Interviewer: The target is ribosome maturation factor RimM: MVEYLTVGKVANTHGVHGELKVIPTTSDISRFDYLKIVWVEKNGKLTEYFVDSVRYHKNFVLIRLHGIDTMDKAAELKNCELKVNRKNARPLDENEFFIADLLECEVYEGDEYLGKITDVLQTGSNDVYVVNGGKYGEILIPALLNVVLKVDIENKRVQVVLPEGLIER

The starting design is a 75-residue minibinder: MSEEELAERFRRVFDFRRFLEEQPDLSREDIERQERLYEKYKKEPGFLPKIFGLLMAIIGEEKARQIIAEVLRAE

Predicted structure:
């Protein structure tokens, strides 16, 4: 499954050579420096574009997309959202993990074994770790910073503190 | 009141589809997928803890507890 992240919205054209004035929807606008490919959603359809250049002006990002080299072509993309494929965006942050690395990790609360991660549900917000194989059966653990305390991919171990109500003790 | 009785009250009162539609940034596909998961868990033992976990992931622990408390108190 391909996940797309909105990183900005085309507010207007810029100049006569096809640059797009983009309002970023991410707090880290330096992410645009690393973009090689973006997707533009227009009329419910995603179209892939290579990024020719990125530059910054005040609170805007000025982007040149390959093949969008005139003001008229750029104007057709006005009000469209720019999206990126999560896998091609940038290196993972400290608390980000690939789903494949999480699968089969053993989950503990303190010294108590709760089971293994058998699935990761993506909710559009925080992920849910589906844990099976322990004495409480299937547990849906929200991957919140105050719940998932430590993830050790190398040793396949995840340490949690479960909010009251997630299991029936 | 038993855990099963609380779960049945929650099933009857809570409109999960409406809740999902009120969340910003959820696509139509996300809503449909999560609604299917909700309908699956409604039929399983341990429904309420599982839905609680799902709600916490979507809106955070504090708001999830408020929703559960309000739904269970409504009757």

Where do they meet?

Designer: Mainly binder helices 3 and 4 cover RimM's strand residues Leu121 and Leu140, nearby Glu138 and Pro142, and loops Gln122 to Asn126 and Pro163 to Glu168. Residues numbered above 75 are the target's; lower ones are the binder's unless I say otherwise. All structures and outcomes here are computed, not measured.

Interviewer: The first round is p.Gln34His/p.Pro49His/p.Met56Leu. What happens?

Designer: Originally Gln34 touches Thr123, Pro49 meets Leu166 and Glu168, and Met56 spans Pro142, Pro163 and Leu166. Computed binding goes down. His49 adds a hydrogen bond to the Gly165 backbone, but the shorter Leu56 misses Leu166, which may contribute.

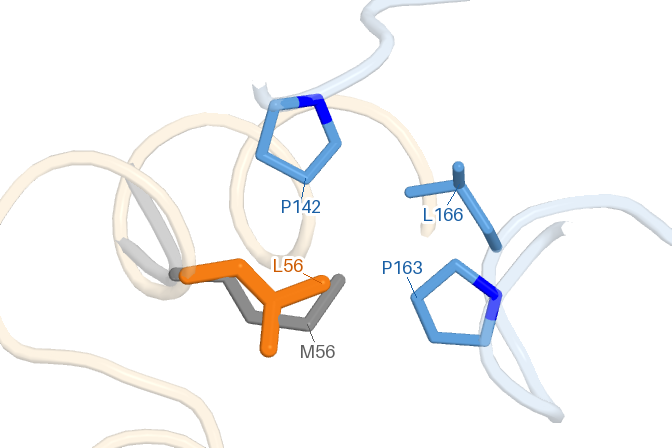
Binder p.Met56Leu beside Pro142, Pro163 and Leu166, with the old side chain gray, the new orange and target residues blue. Throughout, dashed lines are the polar contacts of just the one model drawn; only those that persist from model to model count as bonds in the text.

Interviewer: Back on the starting design, what about p.Leu26Phe/p.Tyr41Gln/p.Glu44Asp?

Designer: Leu26 rests on Gly124, Tyr41 on Leu140, and Glu44 lies near like-charged Glu138. The variant is predicted to bind more weakly. Phe26 shifts to Thr123 and Gln41 only grazes Leu140, while Asp44 stays negative, so packing is probably lost without easing repulsion.

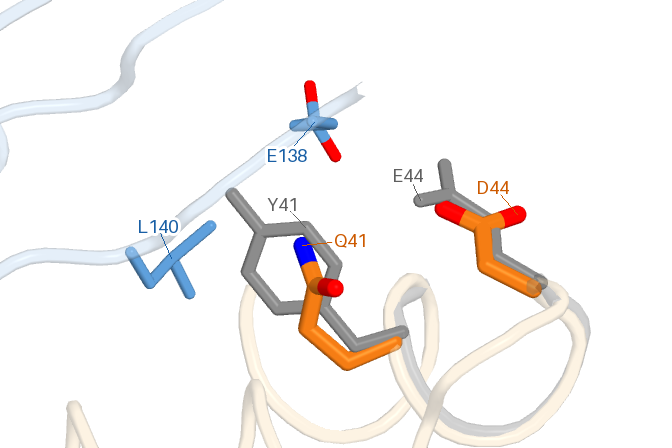
Binder p.Tyr41Gln/p.Glu44Asp beside target Glu138 and Leu140.

Interviewer: And p.Asp30Val/p.Gly53Tyr/p.Ala57Leu?

Designer: Asp30 brushes Gly124. In helix 4, Gly53 skims Val128, Leu140, Pro142 and Leu166, while Ala57 touches Pro142 and hydrogen-bonds through its backbone to Ser125 and Asn126. Computed binding drops sharply, leaving no reliable pose. Added bulk probably holds the helix off RimM.

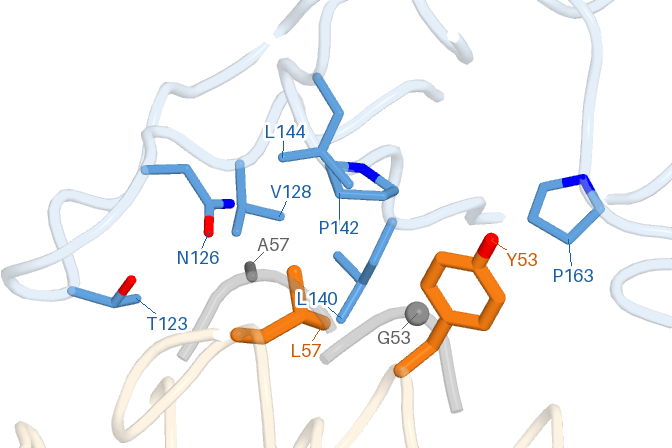
Binder p.Gly53Tyr/p.Ala57Leu among target Asn126, Val128, Leu140 and Pro142.

Interviewer: What does p.Glu3Lys/p.Tyr41Phe/p.Leu54Ala do?

Designer: Glu3 sits near Glu168, Tyr41 covers Leu140, and Leu54 lightly touches Thr123 and Val128. Predicted binding is far weaker. Phe41 retains Leu140, but Ala57 loses its bond to Ser125. Leu54 may help seat helix 4, though its role isn't isolated here.

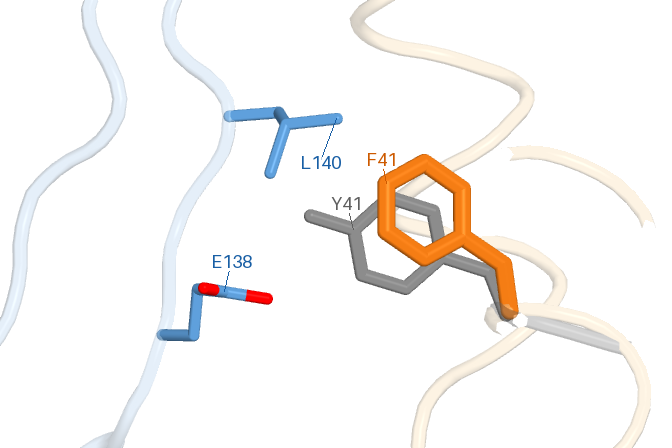
Binder p.Tyr41Phe with target Glu138 and Leu140.

Interviewer: How about p.Tyr41Lys/p.Met56Val/p.Ile58Tyr?

Designer: Tyr41 and Met56 supply hydrophobic contacts, and Ile58's backbone bonds to Ser125. Computed binding is about unchanged, so the start remains the running best. Lys41 forms a salt bridge with Glu138, and Tyr58 bonds to the Thr123 backbone, but Val56 keeps only Pro142. Gains and losses may cancel.

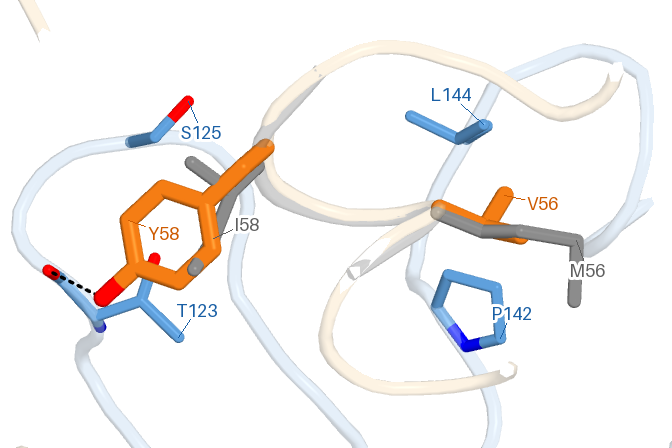
Binder p.Met56Val/p.Ile58Tyr near target Thr123, Ser125 and Pro142.

Interviewer: And p.Gly53Phe alone?

Designer: Gly53 faces the hydrophobic patch around Leu140 and Pro142. Computed binding goes down steeply, and no dependable complex emerges. Such a patch might seem to invite an aromatic ring, but the helix apparently lies too close to admit one.

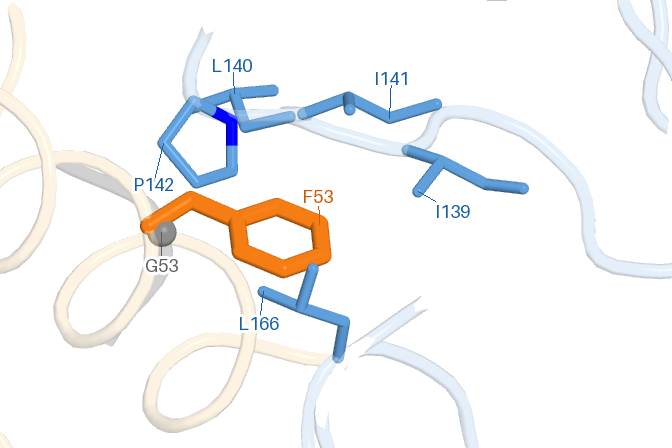
Binder p.Gly53Phe against target Leu140, Pro142 and Leu166.

Interviewer: What comes of p.Glu44Tyr/p.Met56Val/p.Arg65Ala?

Designer: Glu44 neighbours Glu138, Met56 covers Pro142 and Pro163, and Arg65 in helix 5 bonds to the Glu164 backbone. This design is predicted to bind much more weakly, with its placement uncertain. Val56 is tolerated in round five, so losing arginine's hydrogen bond is a suspect, as is Tyr44.

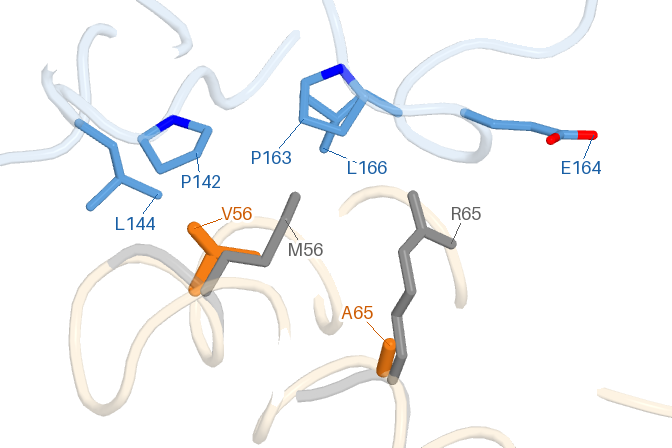
Binder p.Met56Val/p.Arg65Ala beside target Pro142, Pro163 and Glu164.

Interviewer: And p.Glu3Asn/p.Asp30Ser/p.Glu44Tyr?

Designer: Both glutamates lie near target acids, and Asp30 grazes Gly124. Computed binding falls. Asn3 and Tyr44 find no lasting partner. Ser30 bonds to the Gln122 backbone, but Arg33 stops doing so, and Lys40 replaces Lys50 in pairing with Glu138. That rearrangement may outweigh any relief from repulsion.

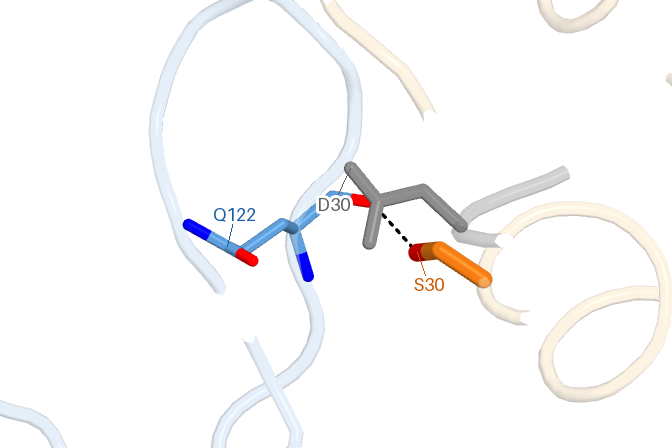
Binder p.Asp30Ser with target Gln122.

Interviewer: What about p.Pro49Arg/p.Met56Glu/p.Arg65His?

Designer: All three original residues contact the Pro163 to Glu168 loop. Predicted binding weakens greatly, without a trustworthy pose. Burying glutamate's charge against nonpolar prolines is plausibly costly, although the other mutations could share the blame.

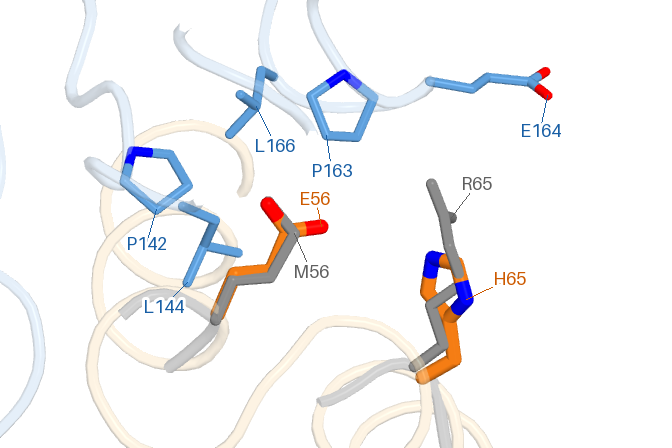
Binder p.Met56Glu/p.Arg65His near target Pro142, Pro163 and Glu164.

Interviewer: How does p.Gly46Arg/p.Pro49Asn/p.Phe52Leu fare?

Designer: Gly46, in a loop, has no regular partner; Pro49 touches Leu166 and Glu168, and Phe52 touches Gly165. Computed binding goes up, making this the running best. Asn49 hydrogen-bonds to Glu168 and the Gly165 backbone, Leu52 adds Leu166, and Arg46 just brushes Tyr136. A small amide beside a hydrophobic residue seems to suit this loop's mixed chemistry, though credit can't be divided.

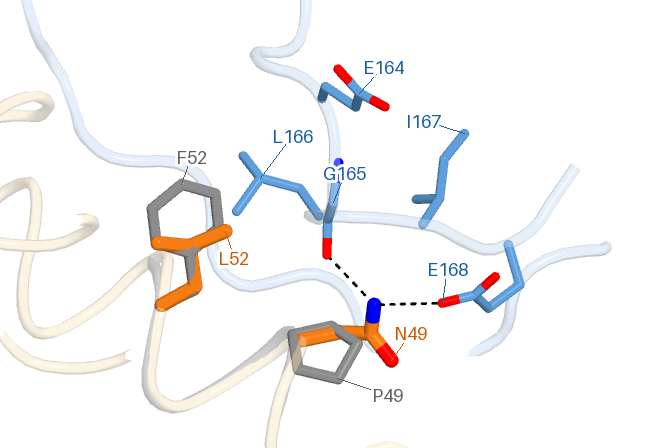
Binder p.Pro49Asn/p.Phe52Leu along target Gly165, Leu166 and Glu168.

Interviewer: From that design, what does p.Arg28Pro/p.Leu37Phe/p.Arg46Glu do?

Designer: Arg28 makes no consistent contact, Leu37 lies on Leu121, and Arg46 skims Tyr136. The variant is predicted to bind more tightly, and all three mutations carry forward. Phe37 stays on Leu121, Glu46 hardly touches RimM, and Pro28 has no partner. The ring may cover Leu121 better, but the contacts don't explain the gain.

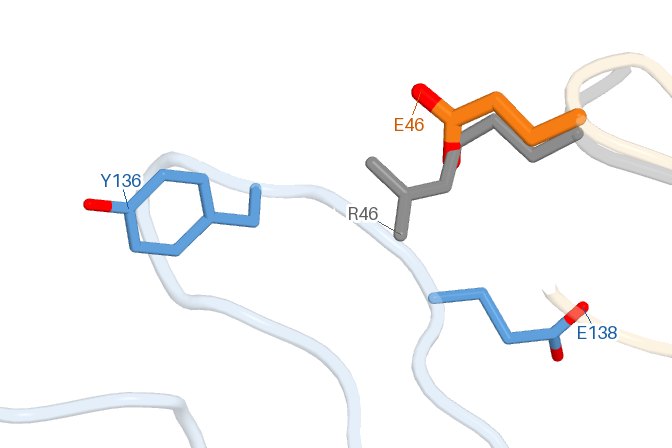
Binder p.Arg46Glu near target Tyr136 and Glu138.

Interviewer: And p.Glu29Val/p.Asn49Tyr/p.Ile58Ser?

Designer: Glu29 grazes target Asn59, Asn49 holds its two hydrogen bonds, and Ile58's backbone bonds to Ser125. Computed binding declines. Val29 reaches target Ile23 and Tyr49 spreads along Gly165 to Glu168, but those three hydrogen bonds disappear. Extra packing seemingly fails to replace them.

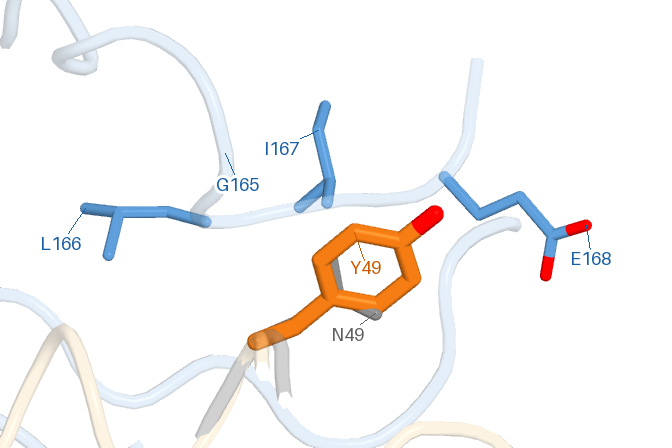
Binder p.Asn49Tyr along target Gly165 to Glu168.

Interviewer: What happens with p.Pro28Ser/p.Glu29Gly/p.Met56Gln?

Designer: Pro28 and Glu29 offer little contact, while Met56 rests on Pro142 and Pro163. Predicted binding is much weaker. Gln56 still reaches both prolines, but its polar amide probably suits them poorly. Glycine could also loosen helix 3.

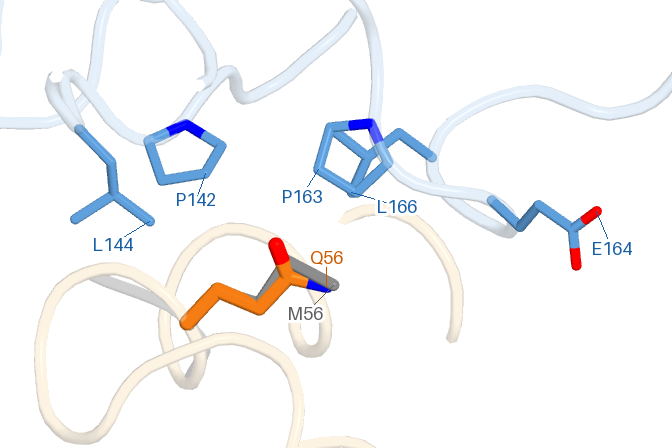
Binder p.Met56Gln against target Pro142 and Pro163.

Interviewer: And p.Gln34Asn alone?

Designer: Gln34, in helix 3, touches Thr123 and bonds to its backbone. Computed binding rises, giving a new running best. Asn34 keeps both interactions, and Ile58 now also meets Thr123. The same amide on a side chain one carbon shorter may let the target loop settle more snugly.

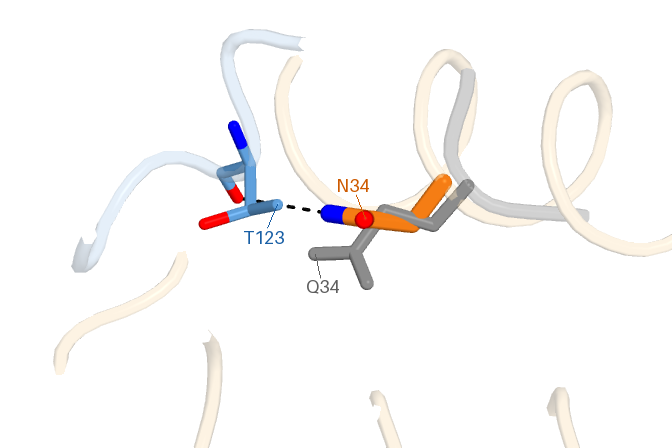
Binder p.Gln34Asn beside target Thr123.

Interviewer: What about p.Arg33Leu/p.Asn34Ser/p.Ala57Asp?

Designer: All three existing residues hydrogen-bond to the Gln122 to Asn126 loop. Computed binding plunges, and the binder has no convincing placement. Leucine cannot supply arginine's side-chain hydrogen bond, and aspartate puts charge into alanine's tight space; either could be responsible, as could Ser34.

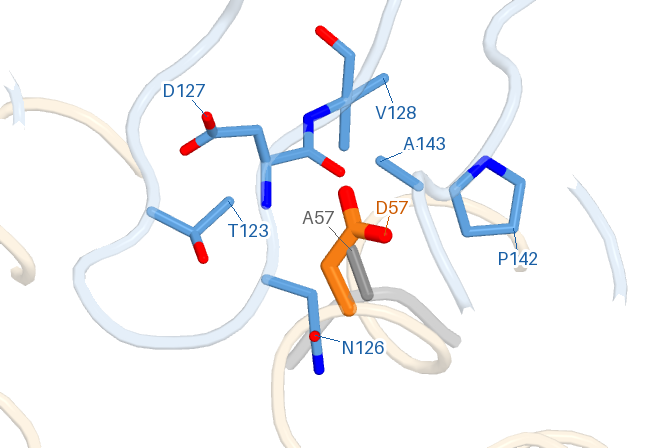
Binder p.Ala57Asp among target Asn126, Asp127, Val128 and Pro142.

Interviewer: How does p.Asn34Tyr/p.Glu44His/p.Lys50Asn fare?

Designer: Asn34 holds Thr123, Glu44 neighbours Glu138, and Lys50 pairs with Glu138 while lying across Leu140. The variant is predicted to bind far more weakly. Yet each newcomer makes a hydrogen bond: Tyr34 to Thr123, His44 to Glu138, Asn50 to the Leu140 backbone. Losing the salt bridge, the contacts with Gly124 and Asn49's bond to Glu168 may matter more.

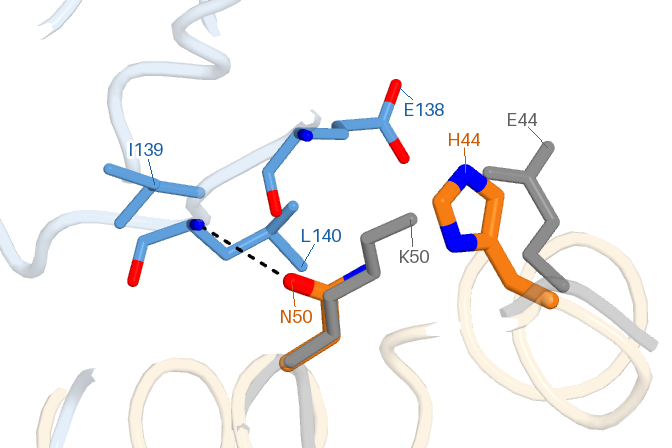
Binder p.Glu44His/p.Lys50Asn beside target Glu138, Ile139 and Leu140.

Interviewer: And p.Leu54Pro?

Designer: Leu54 only grazes Thr123 and Val128. Computed binding goes down. Pro54 presses against Val128 and Leu140, but Asn49's bond to Glu168 and Ile58's to Ser125 vanish. Proline lacks a backbone hydrogen-bond donor and probably distorts helix 4.

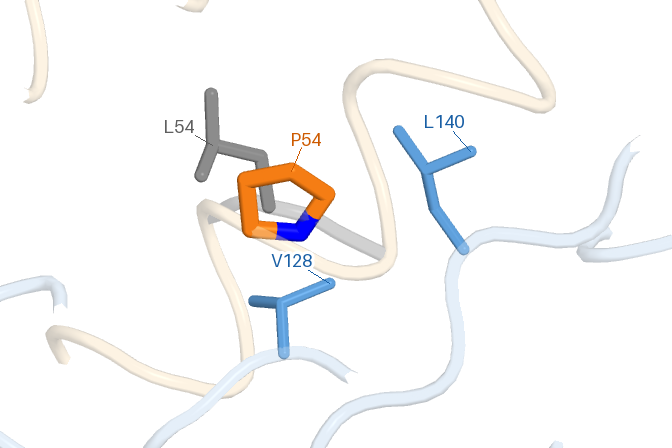
Binder p.Leu54Pro with target Val128 and Leu140.

Interviewer: What does p.Glu29Phe do?

Designer: Glu29 now rests against target Asn59. Computed binding holds roughly steady, and the mutation isn't kept. Phe29 meets target Pro24 and Tyr56 instead, apparently an even trade at the interface's edge.

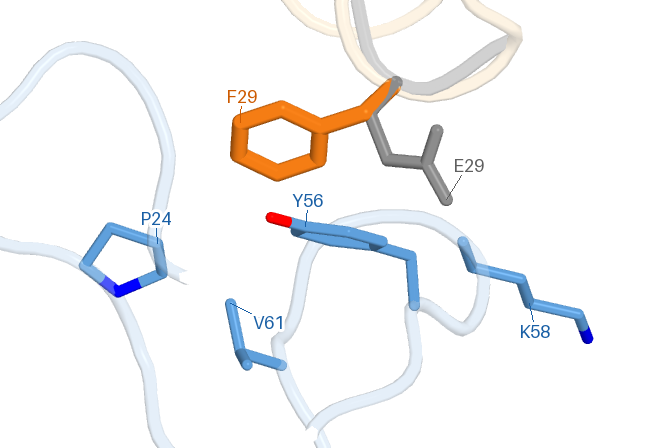
Binder p.Glu29Phe near target Pro24 and Tyr56.

Interviewer: Which design is best overall?

Designer: The one from round fourteen, carrying p.Arg28Pro/p.Gln34Asn/p.Leu37Phe/p.Gly46Glu/p.Pro49Asn/p.Phe52Leu. It is predicted to bind far more tightly than the start, with a confidently modelled interface.

Its sequence is: MSEEELAERFRRVFDFRRFLEEQPDLSPEDIERNERFYEKYKKEPEFLNKILGLLMAIIGEEKARQIIAEVLRAE

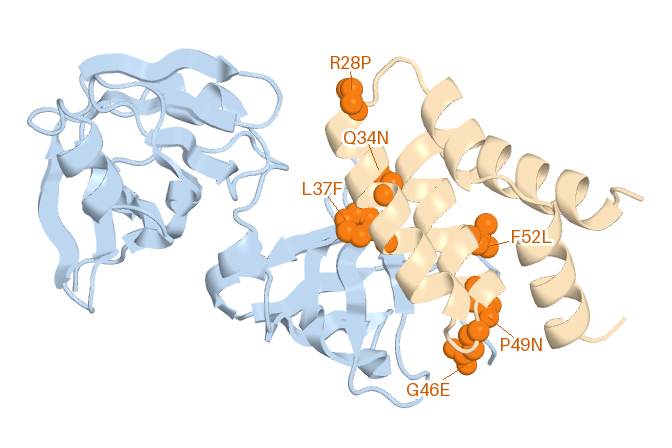
The final complex, with RimM pale blue, the binder pale orange and side chains that differ from the start as orange spheres.

Interviewer: So what does RimM want from a binder?

Designer: The predictions favor a closely seated helix 4, with tiny Gly53 and Ala57 facing the target and Leu54 retained. Around them, they favor nonpolar packing: Phe37 on Leu121, Tyr41 on Leu140, Leu52 on Leu166, and Met56 on Pro142 and Pro163.

They also favor hydrogen bonds to the target's backbone, from the short amides of Asn34 and Asn49 and from Arg33 and Arg65, plus positive Lys50 against Glu138. They disfavor bulk at 53, bulk or charge at 57, polar side chains at 56, aromatic rings at 34 or 49, and proline at 54. The lessons on Asn34, Gly53 and Pro54 rest on single mutations; the others are inferred from combined changes and modelled contacts.